# Shaping a nanobody against an HPr domain-containing protein

The target is an HPr domain-containing protein from Eubacteriales.

Target sequence: MEGLQTMYTETISLSSIDAVKKFVCIANEYDFTINLLSDKYKIDAKSIMSVFSLDLSKPITVEIEEECPEKLKKEIQEFKL

Starting nanobody, numbered sequentially rather than by an antibody scheme: EVQLVESGGGLVQPGGSLTLSCAASGFTVSDYVMAWYRQAPGKKRELVAGIIDEDETGYMDSVKGRFTISRDNAKNSVYLQMNSLRAEDTAVYYCARINFPGDGDPTDYRSWGQGTLVTVSS

In silico complex, binder last:
Amino acid sequence: MEGLQTMYTETISLSSIDAVKKFVCIANEYDFTINLLSDKYKIDAKSIMSVFSLDLSKPITVEIEEECPEKLKKEIQEFKL
Amino acid sequence: EVQLVESGGGLVQPGGSLTLSCAASGFTVSDYVMAWYRQAPGKKRELVAGIIDEDETGYMDSVKGRFTISRDNAKNSVYLQMNSLRAEDTAVYYCARINFPGDGDPTDYRSWGQGTLVTVSS
Repeated sequence: MEGLQTMYTETISLSSIDAVKKFVCIANEYDFTINLLSDKYKIDAKSIMSVFSLDLSKPITVEIEEECPEKLKKEIQEFKL
Repeated sequence: EVQLVESGGGLVQPGGSLTLSCAASGFTVSDYVMAWYRQAPGKKRELVAGIIDEDETGYMDSVKGRFTISRDNAKNSVYLQMNSLRAEDTAVYYCARINFPGDGDPTDYRSWGQGTLVTVSS
């Protein structure tokens, strides 16, 4: 249970240039790792070019392997499917 | 109809330079992320460079400092300046528009051109 208790995941949609820019900006406010998963790919949400390498036409999973701050959970809500 | 037409490929010696052009129609390039991809024979197509707007660009590590992506909104075109070319840069280069949900076919997140061949050889 240890690893799963500290994992936060959420399914989001990044449907415009502005949405991607906002999400990457939010991710860069935190010093812990924030990953985006699409199909079998896992990339760093803090790198805008890495994010644009994903298939953004499909839902994307946010993955944080730490306790997610409540402020960040609220910020992620804007992108939630 | 969305169309992307690449040009400017050719044969060049190592250390040489080429400028690739991508003429876009059916959409405004400044509304989208535009990118150059390349595919060497037998390899997967890989992202080379992307442009989000005039101030935000990105490059794969192996081309940083050698390649520059740019766009000309008045000509609705995207460019890839390739300097200090190496044999490893030999590939078909494709221009792409990054699609978002609601753009075109929901199963394909990129709209592609037909490609232009770059061969770097002595």

Every structure and binding change here comes from a computational model assessing predicted interfaces, not from measurement.

## Round 1

True or false: the nanobody mutations E56->D and P106->S weaken binding? False; predicted binding becomes far stronger.

The starting design has no reliable docking arrangement. Now D56, in the binder's CDR2 loop, rests against target I48, while S106 in CDR3 makes no lasting contact. A shorter acid may fit better, or losing proline may free the loop. This variant becomes the parent, the design on which further mutations are made.

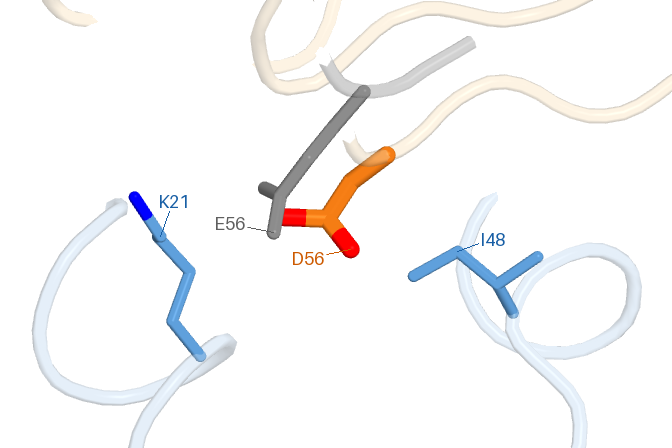
E56->D near target K21 and I48, with the old side chain gray, the new one orange and target residues blue. Each close-up shows one of several predicted models, with close polar atoms joined by dashes; the text follows the consensus of the predictions, so the two can differ.

## Round 2

Do D53->E and D108->Q raise, lower or preserve binding? They lower it, the model predicts.

Binder E53 keeps the salt bridge to target K21, and CDR3 position 108 stays unengaged. However, the nanobody shifts: its CDR3 gains contacts, but its I52 leaves target I17 and K21, and its I98 leaves target L56. The longer acid may preserve the charge pair at its neighbours' expense.

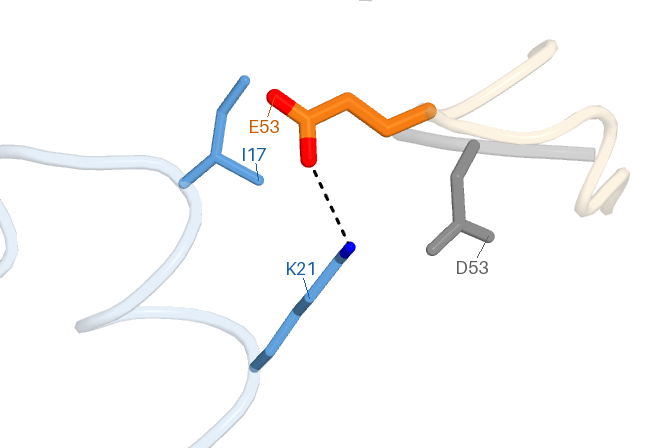
D53->E beside target I17 and K21.

## Round 3

With I52->L and T57->P, is binding increased, decreased or unchanged? Predicted binding is greatly decreased.

In CDR2, I52 lies against target I17, K21, I48 and F52; leucine drops I17. Proline loses threonine's light touch on target I48 and F52, and binder framework residue L47 leaves F52 too. Altered branching or a stiffened backbone could unsettle this largely hydrophobic patch.

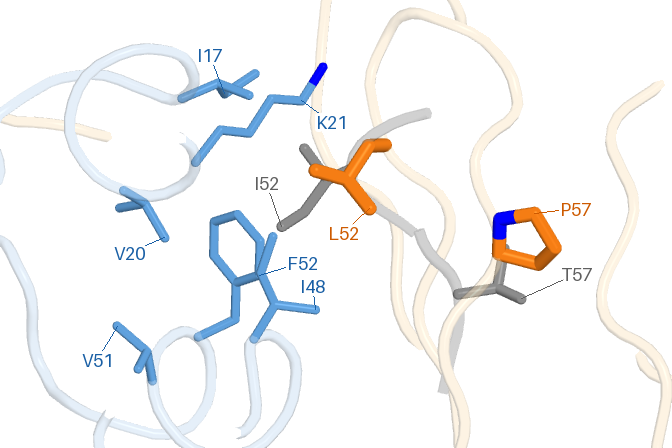
I52->L and T57->P among target I17, V20, K21, I48, V51 and F52.

## Round 4

Which better describes the Y59->F, N99->M variant: stronger than the parent, or weaker? A far weaker binder, by prediction.

The parent's Y59, in CDR2, grazes target M49, and its N99, in CDR3, forms a backbone-to-backbone hydrogen bond with target S57. The variant cannot be placed reliably. Methionine has the same backbone groups, so any harm from it may involve loop shape, but neither mutation can be singled out.

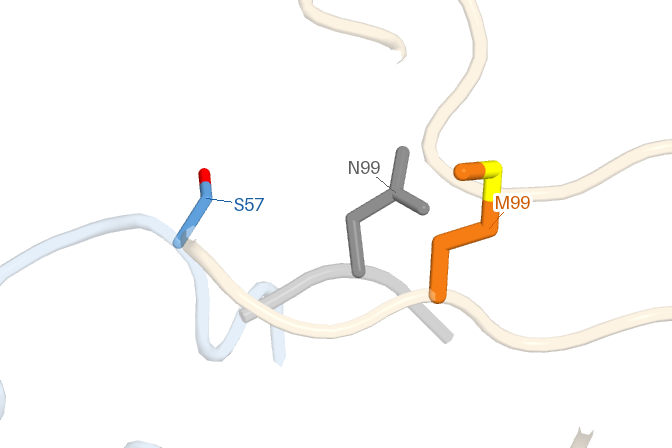
N99->M beside target S57.

## Round 5

Would one anticipate poorer binding from G50->W with D53->E? Yes, much weaker binding is predicted.

Binder G50 only brushes target F52, whereas tryptophan presses on I48, M49 and F52. Meanwhile, binder I52 leaves target K21 and I48, and the salt bridge to K21 passes from binder position 53 to D56. The bulky ring may displace CDR2, although the longer acid could also contribute.

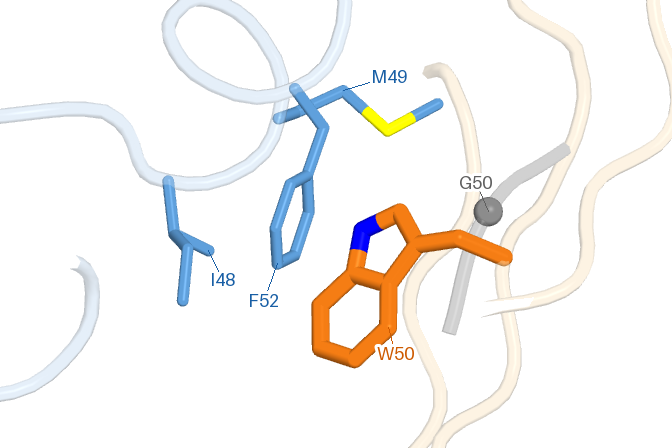
G50->W against target I48, M49 and F52.

## Round 6

True or false: E54->A with T107->S makes a weaker binder? True, and the computed loss is large.

Neither E54 in CDR2 nor T107 in CDR3 steadily touches the target in the parent, yet the variant has no dependable placement. The contacts do not explain this.

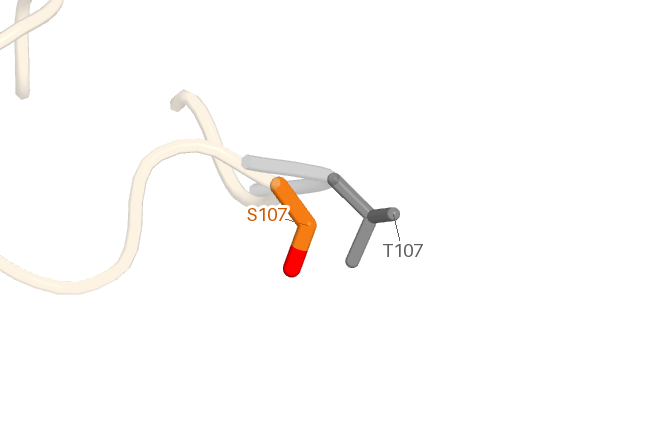
T107->S, with the variant laid onto the parent's pose and no target residue close enough to draw.

## Round 7

Does pairing D56->E with N99->G raise, lower or preserve binding? It lowers predicted binding.

Binder position 56 trades its contact with target I48 for a salt bridge to K21, while G99 loses the hydrogen bond to target S57. Despite new contacts elsewhere, binder L47 leaves target F52, and binder I52 leaves target I17 and K21. Glycine's flexibility may loosen CDR3.

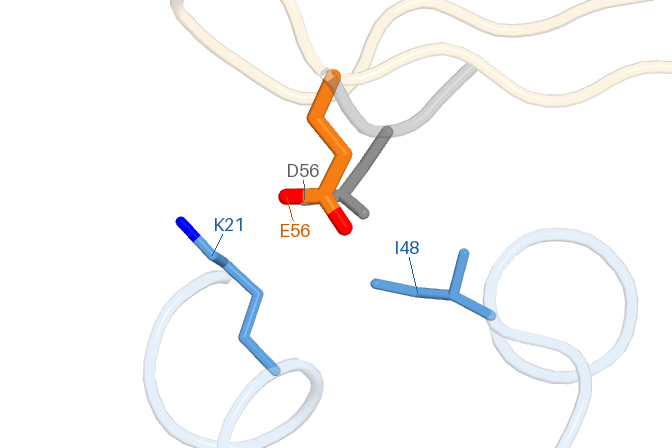
D56->E near target K21 and I48.

## Round 8

How should we classify binding after I51->M and I52->Y: increased, decreased or unchanged? Sharply decreased, in the model.

The parent's I51 merely skims target F52, but its I52 sits among target I17, K21, I48 and F52. No trustworthy arrangement emerges for the variant. Tyrosine may be too large for this spot between helices, though methionine's share is unknown.

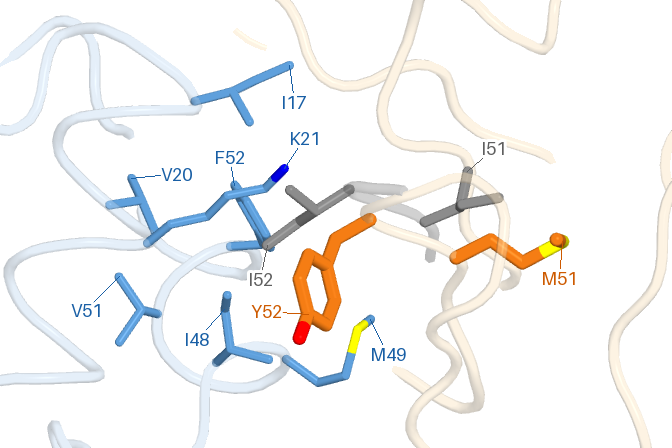
I52->Y and I51->M among target I17, V20, K21, I48, M49, V51 and F52.

## Round 9

Is the V33->I, T57->V variant a stronger binder than the parent, or a weaker one? It is predicted to be stronger, and becomes the parent.

In CDR1, I33 keeps valine's contact with target F52 and also reaches V20. Binder V57, with a methyl replacing threonine's hydroxyl, still grazes target I48 but no longer F52. Isoleucine's extra carbon plausibly fills hydrophobic space, although either mutation could carry the gain.

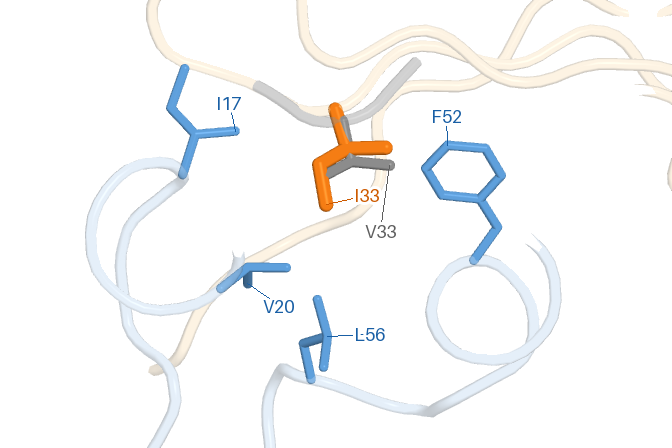
V33->I near target I17, V20, F52 and L56.

## Round 10

Should we anticipate weaker binding with Y32->F and Y59->D? Yes, far weaker binding is expected.

In the parent, Y32 in CDR1 lightly touches target I17, as binder Y59 does target M49. The variant finds no convincing placement. A charge beside nonpolar methionine may be costly, but losing the hydroxyl at position 32 could matter too.

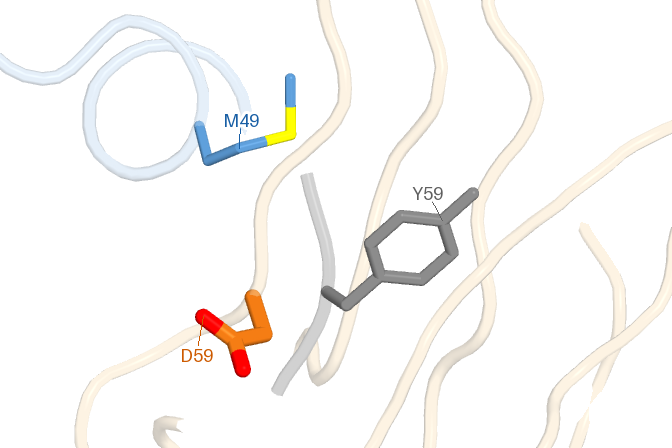
Y59->D beside target M49.

## Round 11

True or false: D56->E with I98->L weakens binding? False; predicted binding barely shifts, and the parent stays.

In this parent, D56 forms a salt bridge with target K21, which glutamate exchanges for glancing contact with target I48 and F52. In CDR3, L98 keeps isoleucine's contact with target L56 and adds F52. Extra hydrophobic packing may offset the lost charge pair.

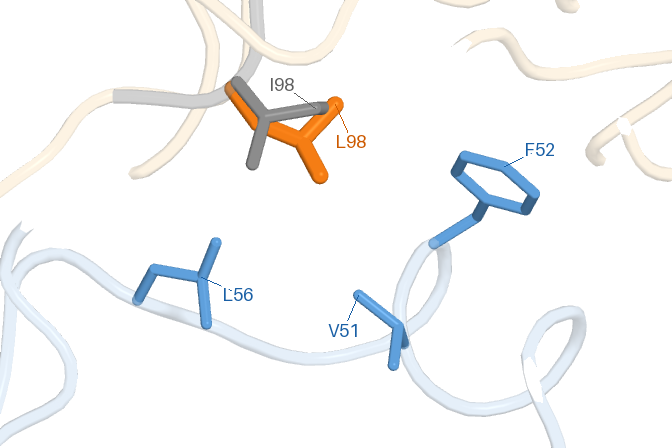
I98->L near target V51, F52 and L56.

## Round 12

On the present parent, do D56->E and N99->G raise, lower or preserve binding? They again lower it in the model.

Binder E56 lies against target K21 without aspartate's salt bridge. Binder G99 only brushes target L56 and S57, losing the backbone hydrogen bond, and neighbouring I98 comes off L56. A slacker CDR3 would fit both appearances of this pair.

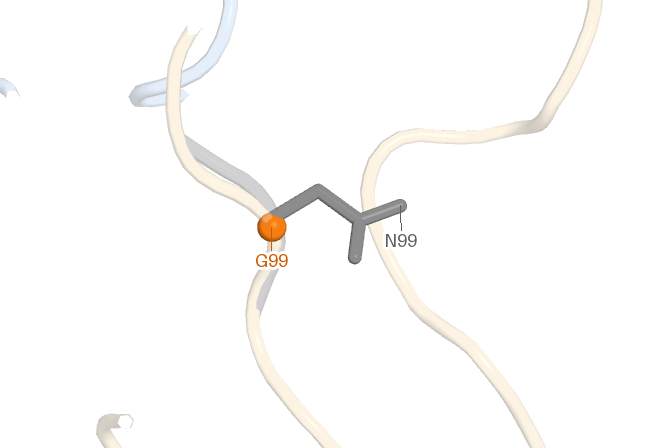
N99->G, with no target residue close enough to draw.

## Round 13

Is binding increased, decreased or unchanged by D56->E with F100->T? Decreased, according to the prediction.

F100 in CDR3 spreads across target S15, S16, I17 and L56, whereas threonine reaches only S15. A small polar side chain probably cannot replace the broad ring. Binder E56 also loses the salt bridge to target K21, so the cost may be shared.

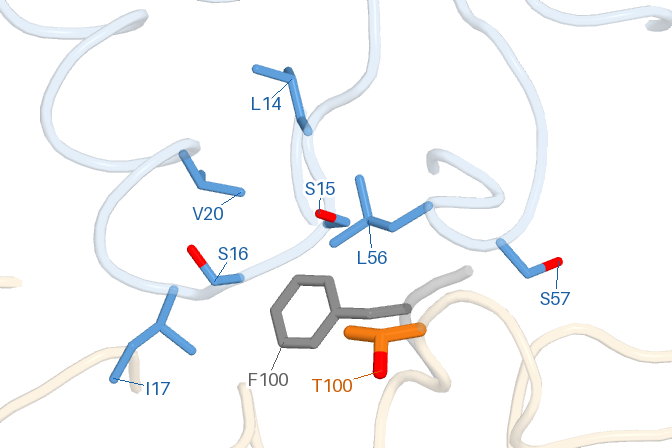
F100->T among target L14, S15, S16, I17, V20, L56 and S57.

## Round 14

Which describes Y59->F with T107->G: a stronger binder or a weaker one? A stronger one, as modelled, and both mutations are carried forward.

Binder F59 grazes target M49 just as tyrosine does. Binder G107 gives up a faint contact with target K58, while nearby Y109 in CDR3 now nestles against target S53 and hydrogen-bonds to its backbone. Glycine may let the loop settle, though its effect is not isolated.

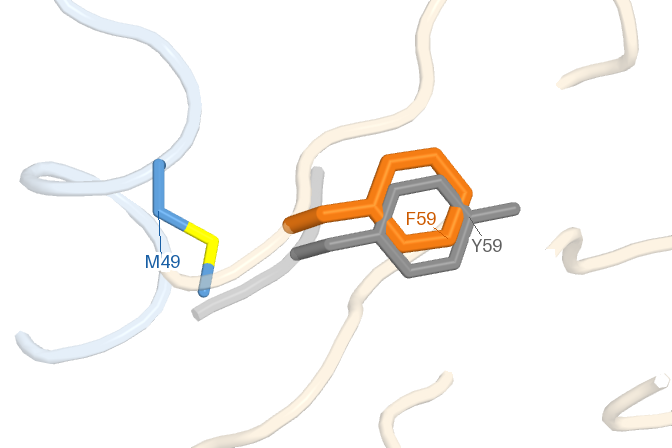
Y59->F beside target M49.

## Round 15

Would one expect G58->H with F100->L to bind less well than the parent? Yes, the predicted drop is large.

Binder F100 covers target L14, S15, S16, I17 and L56; leucine merely skims F52 and S53. In CDR2, H58 leans on target I48, replacing glycine's slight contacts with M49 and F52. Binder I33 also leaves target V20, and binder Y109 loses its hydrogen bond. Removing the ring or crowding position 58 may unseat the nanobody.

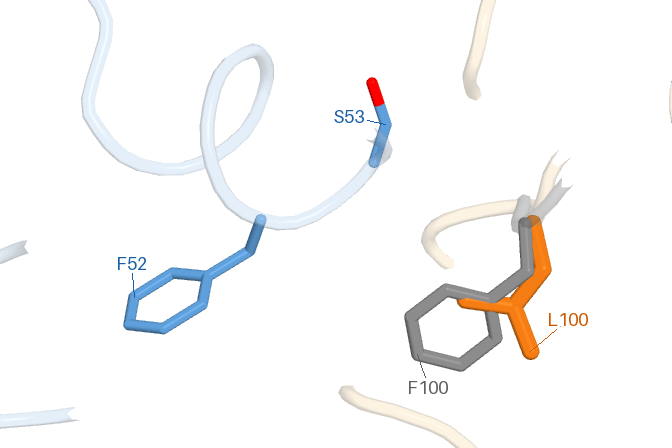
F100->L near target F52 and S53, with the parent laid onto the new pose.

## Round 16

True or false: S30->I with I98->T makes a weaker binder? True; computed binding is far weaker.

Position 30 in CDR1 hardly touches target I17 either way. Binder I98 grazes target F52 and L56, whereas T98 sits against L56. Binder N99 and R110 gain hydrogen bonds to the target backbone, but binder Y109 loses its hold on target S53. This rearrangement may be costly, though the contacts do not clearly explain so large a loss.

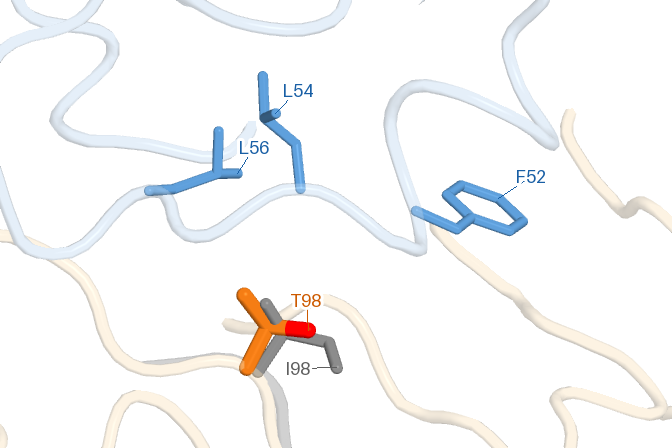
I98->T near target F52, L54 and L56.

## What this target wants

The best design comes from round 14 and carries V33->I, E56->D, T57->V, Y59->F, P106->S and T107->G. It is predicted to bind far better than the start, with moderate confidence in its interface.

Final sequence: EVQLVESGGGLVQPGGSLTLSCAASGFTVSDYIMAWYRQAPGKKRELVAGIIDEDDVGFMDSVKGRFTISRDNAKNSVYLQMNSLRAEDTAVYYCARINFPGDGDSGDYRSWGQGTLVTVSS

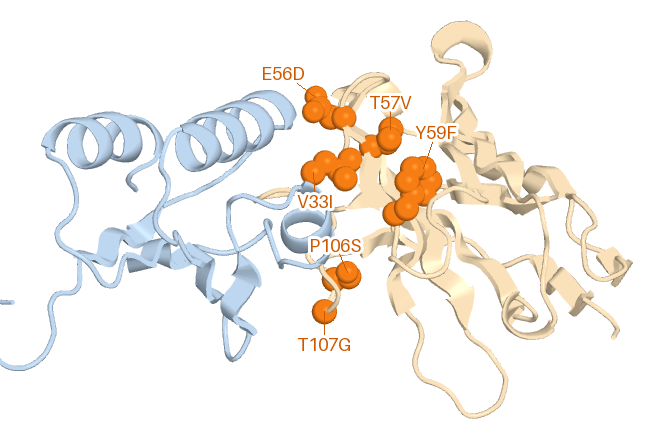
The final complex, with the target pale blue, the binder pale orange and side chains that differ from the start as orange spheres.

The predictions favor aliphatic side chains against the target's helices: binder I33 on V20 and F52, binder L47 on M49 and F52, and binder I52 among I17, K21, I48 and F52. Beside that patch they favor short acids at binder positions 53 and 56, with D53 pairing with target K21.

Toward the target's loops, they favor rings: binder F100 across L14 to I17 and L56, binder P101 on S15 and S57, and binder Y109 along S53 to D55, hydrogen-bonded to the S53 backbone.

Because mutations come in pairs, individual warnings are tentative. The predictions disfavor variants that add bulk at binder G50 or G58, replace I52, N99 or F100, or introduce proline at 57, aspartate at 59 or threonine at 98. They favor modest additions that leave the central hydrophobic contacts in place.